# A minibinder against a carboxypeptidase-like regulatory domain

An aspartate, flanked by a phenylalanine and a leucine, put a negative charge in the middle of an otherwise greasy strand of the target. That target was a carboxypeptidase-like regulatory domain-containing protein from Sanguibacteroides justesenii, possibly just one domain of it. Every structure and binding effect here was a computed estimate, and none was measured.

Target: MKKTILCCILLCSLLSTDANSTIFSTKPTLYTIMCAILNKTDNTPVEVATLTVKNKTQGGENKFTVNGGLFDLIFEAGTTLELTVEAVGYAAQKQTITITEDDVFIFYMQPE

Starting binder, 72 residues: SLREILEIYREALEEGGLEEYFKKNPEAKARRFFPPVKYDPKTGIYFRAGPFYLRSKKALRKAIEALEKMLQ

Co-folded model of the target and the binder:
Amino acid sequence: MKKTILCCILLCSLLSTDANSTIFSTKPTLYTIMCAILNKTDNTPVEVATLTVKNKTQGGENKFTVNGGLFDLIFEAGTTLELTVEAVGYAAQKQTITITEDDVFIFYMQPE
Amino acid sequence: SLREILEIYREALEEGGLEEYFKKNPEAKARRFFPPVKYDPKTGIYFRAGPFYLRSKKALRKAIEALEKMLQ
């Protein structure tokens, strides 16, 4: 009886994404990108950086602070992002990515 | 620490991925290396400062290479 209720809850979750939901909304496939920001000369992490994310597919732009040289981006498959990394003492780095799977990207920052 | 994350990733790769590693080491999952993901409505992305839970072995291997370069 109670296990049947649990199965119904799981099935209801699947059914709540039925034809009506499919017509008006489709759950997108999301991919995760781990990014690292390294000093190009010695491969040490850049301790503080500013990340500018520009969504080239949907539009929009925002800035994020990255501490410790690691960050993750999770976004809809097929999205193109323009990523700009800036840090005091380094030349800015810009990459444009379109991702179809989980991946890792590295920004090698050139000391000035 | 980055070395602790690297050790976890190396062991996870041998176990078949981070999910398999955490099945065998449930106490390690309680460690909070990974801050919560935040949705950004301006760009439509989710952002996380810091390392996180990589699902594919290919991505895990690339992350190990990146961490090894950071630590030399």

The starting binder, which had no reliable predicted pose, was the first running best. All substitutions were in the binder.

## S1Q+M70L

S1Q+M70L against the running best was a tie in predicted binding. The new leucine in helix 4 lay against target L38, while Q1 found no lasting partner. Neither substitution was kept.

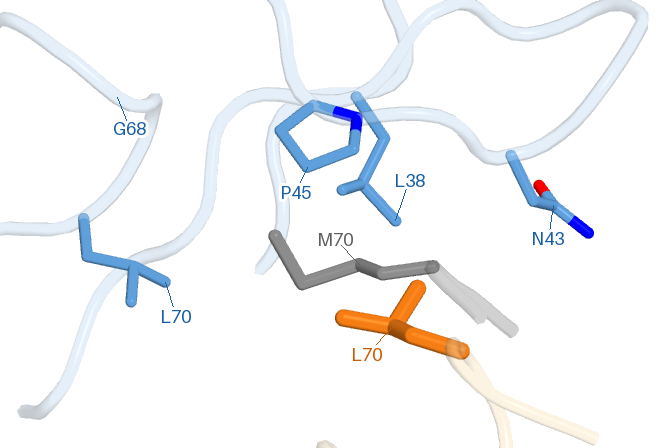
M70L near target L38, N43, P45 and L70, with the old side chain gray, the new one orange and target residues blue. The close-ups each come from a single predicted structure, whose polar contacts are dashed; only those that persist from model to model count as bonds in the text.

## A66V

Predicted affinity improved after A66V, giving a new running best. Where there had been no settled pose, the helix 4 valine now packed against target I106. Its two extra methyl groups probably gave the helix a hydrophobic foothold.

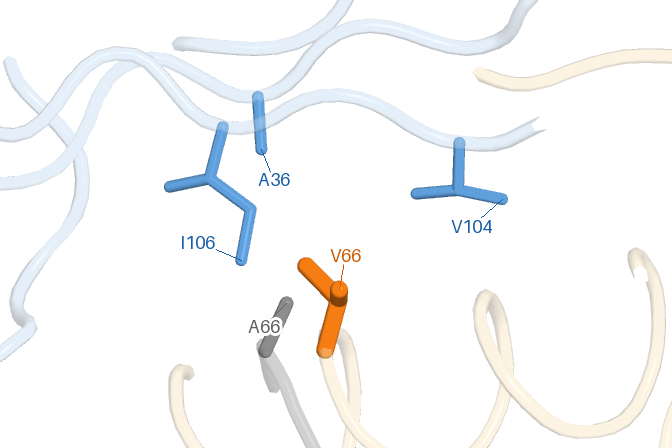
A66V with target A36, V104 and I106.

## I45V+R55K

I45V+R55K was predicted to benefit binding and was carried forward. In binder strand 2, I45 had touched target V53, F64, F75 and L81; the shorter valine kept the last two and picked up L73. Loop residue 55 retained its backbone hydrogen bond to target D102. Valine may have fitted the hydrophobic patch better, but neither substitution was tested alone.

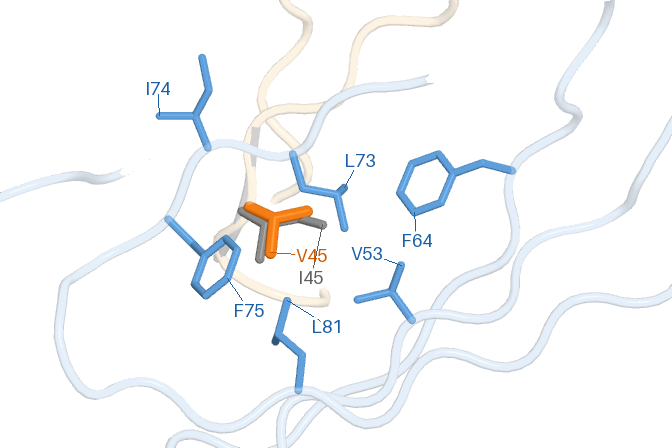
I45V among target V53, F64, L73, F75 and L81.

## F34A+P35E+R48D

The F34A+P35E+R48D mutant was modelled as binding more strongly and became the running best. Loop positions 34 and 35 had no stable target contact before or after. In strand 2, R48 had both paired backbones and formed a salt bridge with target D72, whereas D48 only grazed the region. The pose shifted, bringing binder Y39 onto target L30, F75 and E76 and taking binder D40 off N62 and F64. These trades did not obviously explain the gain.

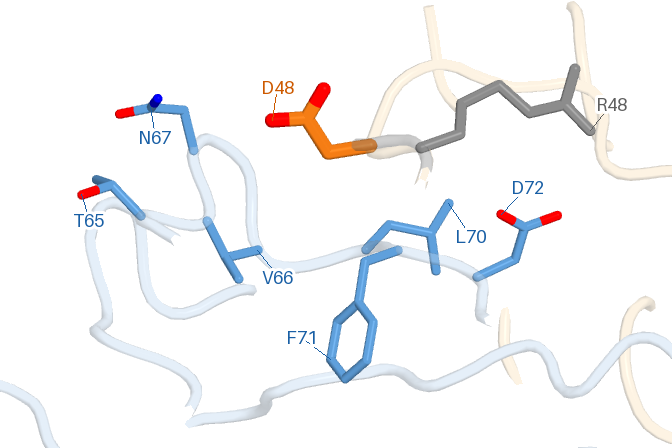
R48D beside target T65, V66, N67, L70, F71 and D72.

## A49P+Y53G

What A49P+Y53G did was boost predicted binding, and both loop substitutions stayed. P49 brushed target L70 and F71, where alanine had made no steady contact. G53 kept the tyrosine's backbone hydrogen bond to target T32 and added one to D72. The pose moved again: binder Y39 let go, D40 regained target N62, and binder L2 reached target P45 and L70. Proline's stiffness and glycine's freedom may together have shaped the loop to the site.

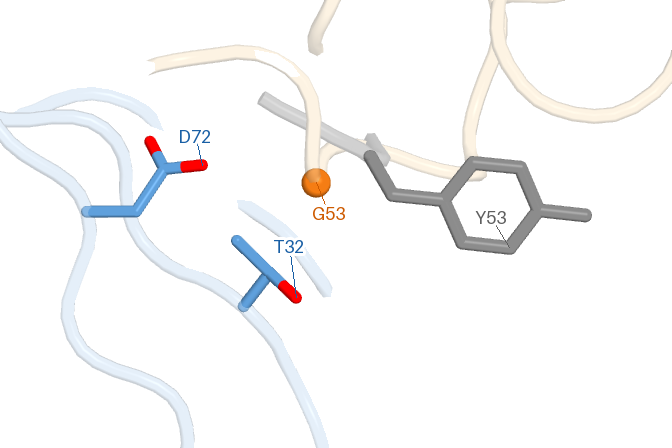
Y53G with target T32 and D72.

## G53E

Between G53E and the running best, the predicted advantage went to the running best by a wide margin. Glutamate kept the backbone bond to target T32 but lost the one to D72, and in the shifted pose binder D40 left target N62. A side chain probably crowded this loop, and an acidic one may also have been repelled by D72.

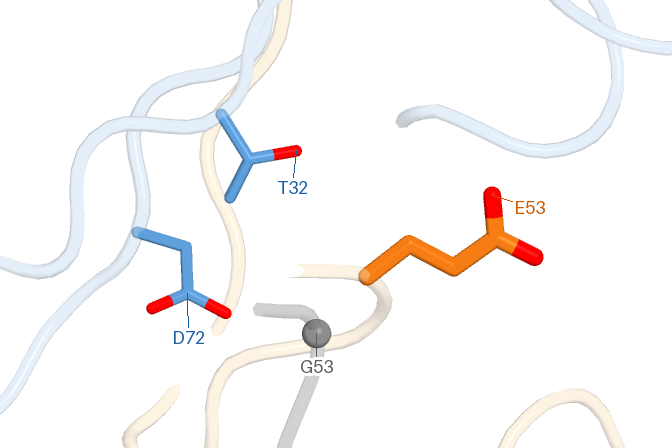
G53E with target T32 and D72.

## K42H+L54K

Predicted affinity fell after K42H+L54K, and the pair was dropped. H42 rested on target N62 as the lysine had. L54 had lain across target T32, M34 and D102, but K54 merely skimmed D72. Binder G53 and K55 lost their backbone bonds to T32 and D102, with K55 turning to M34 and D72. A charge at 54 may have rearranged the loop, though H42 could have contributed.

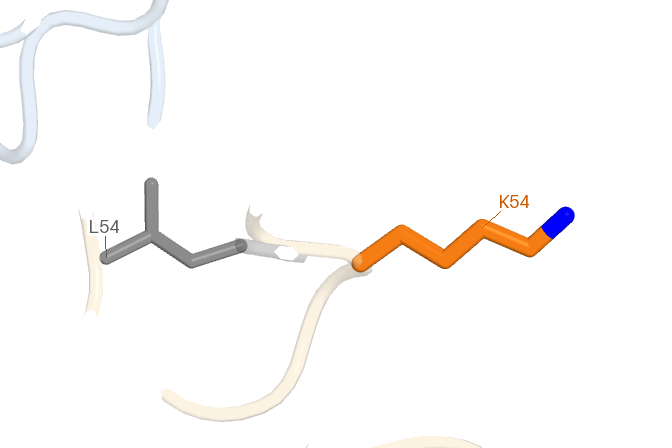
L54K, with the old binder laid onto the new pose and no target residue close enough to draw.

## E20S+M70R

E20S+M70R was predicted to be severely detrimental, and was discarded. E20 in helix 2 had made no lasting target contact, while M70 had nestled against target L38, P45 and L70. The mutant had no dependable pose at all. A charged arginine in that nonpolar patch was the likelier cause.

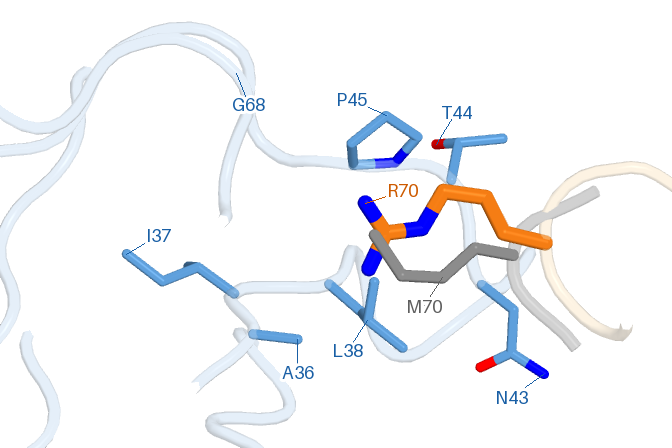
M70R near target A36, L38, N43 and P45.

## P51F

The P51F mutant was expected to bind more weakly than the running best, which stood. The loop proline had touched target L70; phenylalanine touched F71 too, but binder L54 came off target D102. The added surface apparently did not make up for losing proline's constraint on the backbone.

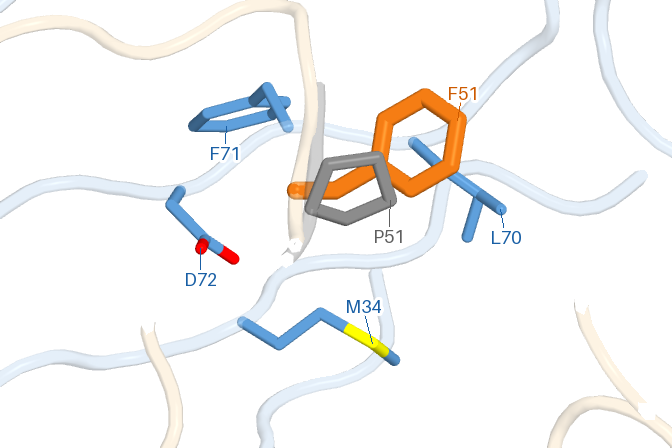
P51F with target M34, L70, F71 and D72.

## D48K+G53N

D48K+G53N sharply reduced predicted binding and was rejected. In the running best, D48 paired backbones with target D72 despite their like charges, and lysine kept that pairing without the repulsion. N53 kept both of glycine's backbone bonds, gained a further bond to D72 and packed on target I74. Binder L54 and L67 lost target D102 and L70, respectively. The contacts hardly explained so large a drop, although strain from replacing glycine would fit with G53E.

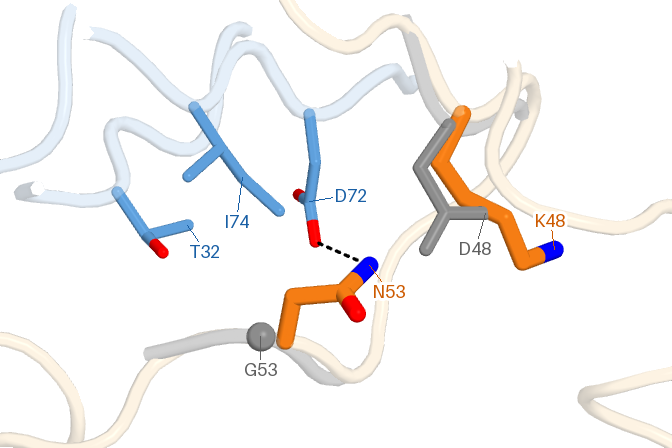
G53N and D48K with target T32, D72 and I74.

## D40L+P51Y

D40L+P51Y lost to the running best in predicted binding and was set aside. In strand 1, leucine still packed on target N62 and F64 but could not make the aspartate's hydrogen bond to N62. Y51 extended proline's contact with target L70 to F71 and D72, and hydrogen-bonded to the L70 backbone. Once more an aromatic at 51 accompanied a loss, though here D40L could have shared the blame.

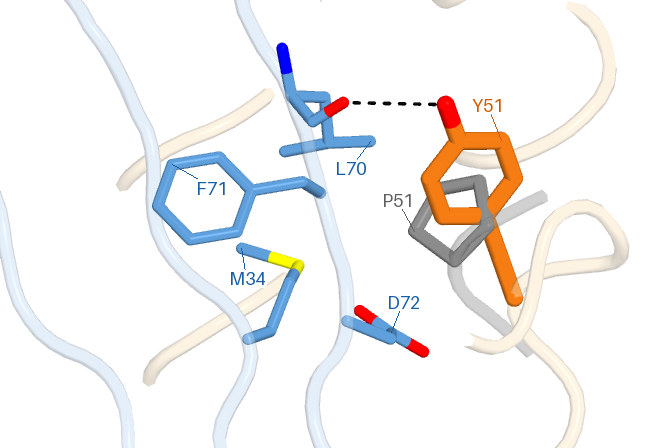
P51Y with target M34, L70, F71 and D72.

## P49I+L67I

Predicted affinity dropped steeply after P49I+L67I, so neither was retained. I49 gave up proline's light touch on target L70 and F71, while I67 in helix 4 kept target L70 and added M34. The binder shifted, pulling its D40 away from target N62 and F64. Either a looser loop or a β-branched residue in the helix might have been responsible.

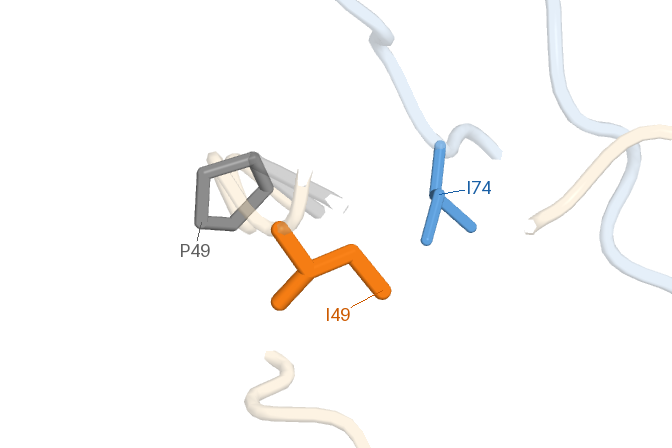
P49I near target I74, with the old binder laid onto the new pose.

## L54G+L67M

L54G+L67M was likely neutral for predicted binding, and the running best remained. Glycine shed the leucine's packing on target T32, M34 and D102 but took over the backbone bond to T32 from binder G53. M67 sat on target L70 as leucine had, and binder Y9 and P51 moved onto M34. The side chain at 54 thus seemed dispensable when other contacts compensated.

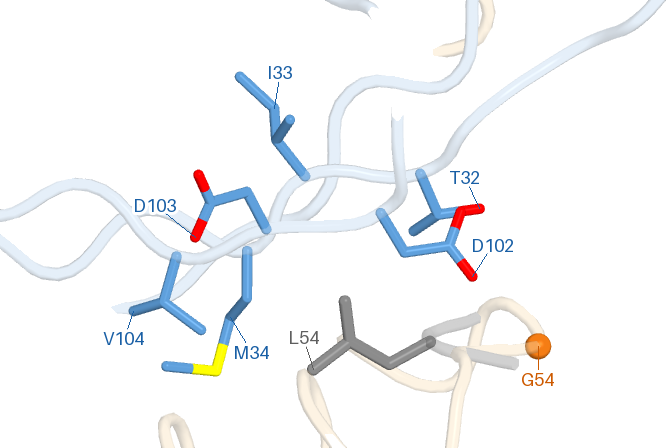
L54G with target T32, I33, M34 and D102.

## L2I+V37P

The L2I+V37P mutant was computed to bind more tightly and took over as the running best. In helix 1, isoleucine kept target L70 but lost P45. Loop residue 37 went from grazing target I74 to packing against it. The proline ring plausibly supplied both a nonpolar contact and a firmer loop, although its share could not be isolated.

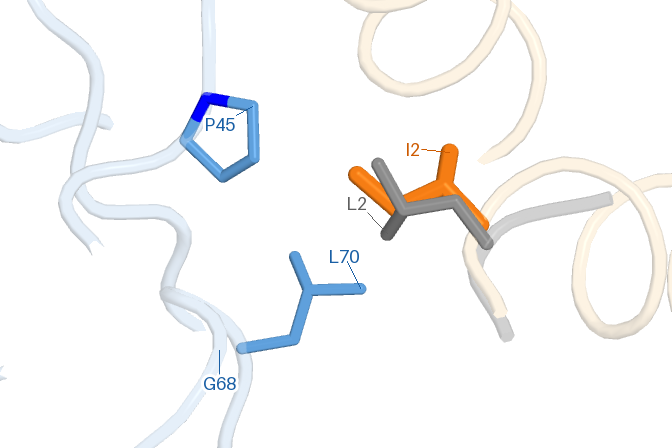
L2I with target P45, G68 and L70.

## K69N

K69N left predicted binding about as it was and was not adopted. The helix 4 lysine had lain along target N43 and hydrogen-bonded to Y108, whereas asparagine scarcely reached N43. Those polar contacts were presumably worth little.

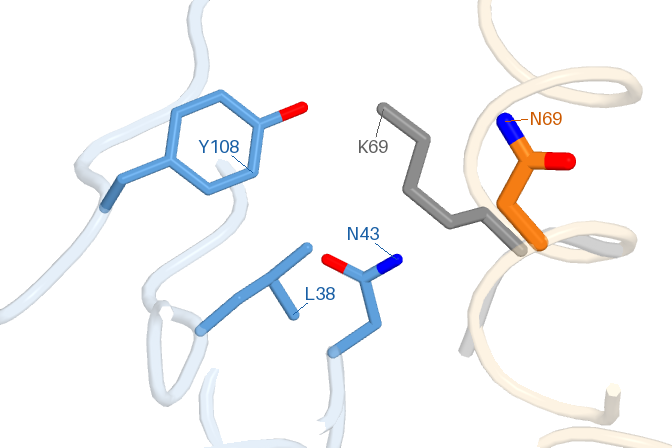
K69N with target L38, N43 and Y108.

## F47Y+K62R

With F47Y+K62R, the predicted advantage lay heavily with the running best, which was kept. F47 in strand 2 had been tucked among target L51, F64, V66, F71 and L73, yet tyrosine held no stable contact in the displaced pose. R62 in helix 4 stayed on target V104 but lost the lysine's salt bridge to D103. The hydroxyl probably could not be accommodated in so hydrophobic a pocket, though the lost bridge may have mattered too.

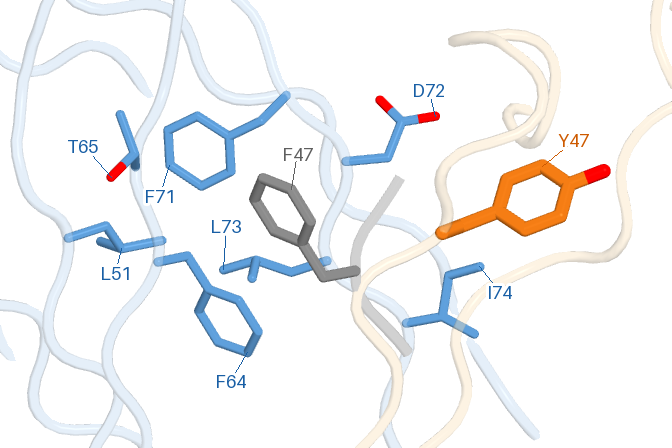
F47Y with target L51, F64, F71 and L73.

## S56K+M70R

Predicted affinity was much lower after S56K+M70R, and the pair was dropped. Loop residue S56 had packed on target D102 and made a backbone bond to it; lysine did neither. R70 left methionine's patch of target L38, P45 and L70 and only brushed V104 and I106 as the pose shifted. Both mutants containing M70R fared badly, which pointed to the arginine without isolating it.

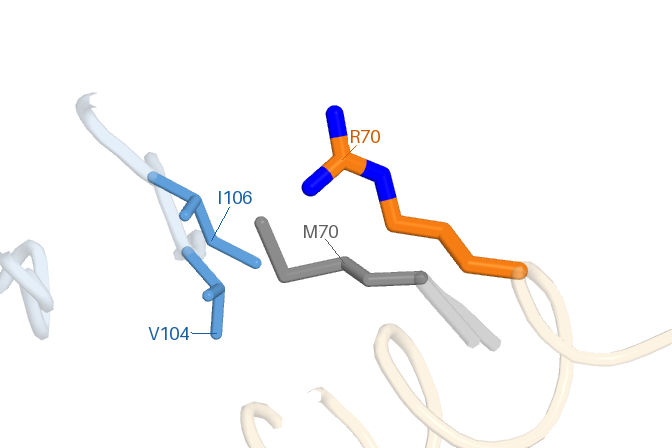
M70R near target V104 and I106, with the old binder laid onto the new pose.

## The final design

The best design was the L2I+V37P mutant, which also carried F34A+P35E+I45V+R48D+A49P+Y53G+R55K+A66V. It had a confidently modelled interface and far better predicted binding than the start.

Final binder: SIREILEIYREALEEGGLEEYFKKNPEAKARRFAEPPKYDPKTGVYFDPGPFGLKSKKALRKAIEVLEKMLQ

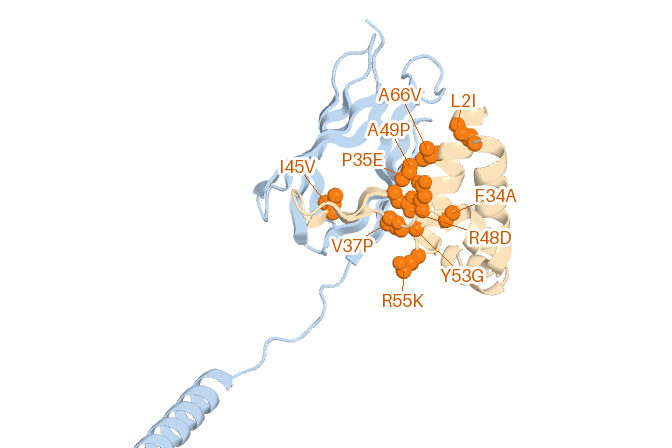
The final complex, target pale blue and binder pale orange, with side chains that differ from the start as orange spheres.

## What this target wants from a binder

The predictions favored a binder strand pairing through Y46 and D48 with the backbone of target I74 and D72, with no need for a salt bridge to D72. Around it they favored nonpolar side chains: phenylalanine at binder 47 in the pocket of target L51, F64, V66, F71 and L73, valine at 45 against F75 and L81, and proline at 37 on I74. Helix 4 did best with valine at 66 on target I106 and methionine at 70 on target L38, P45 and L70.

The favored binder loop had prolines at 49 and 51 and glycine at 53, and offered its backbone to target T32, D72 and D102. Binder D40 bonded to target N62, while binder K58 and K62 met target E101 and D103. Binder positions 54 and 69 appeared to tolerate smaller residues.

The predictions argued most directly against glutamate at binder 53 and an aromatic at 51. From paired substitutions, they also cautioned against arginine at 70, tyrosine at 47, lysine at 54 and asparagine at 53.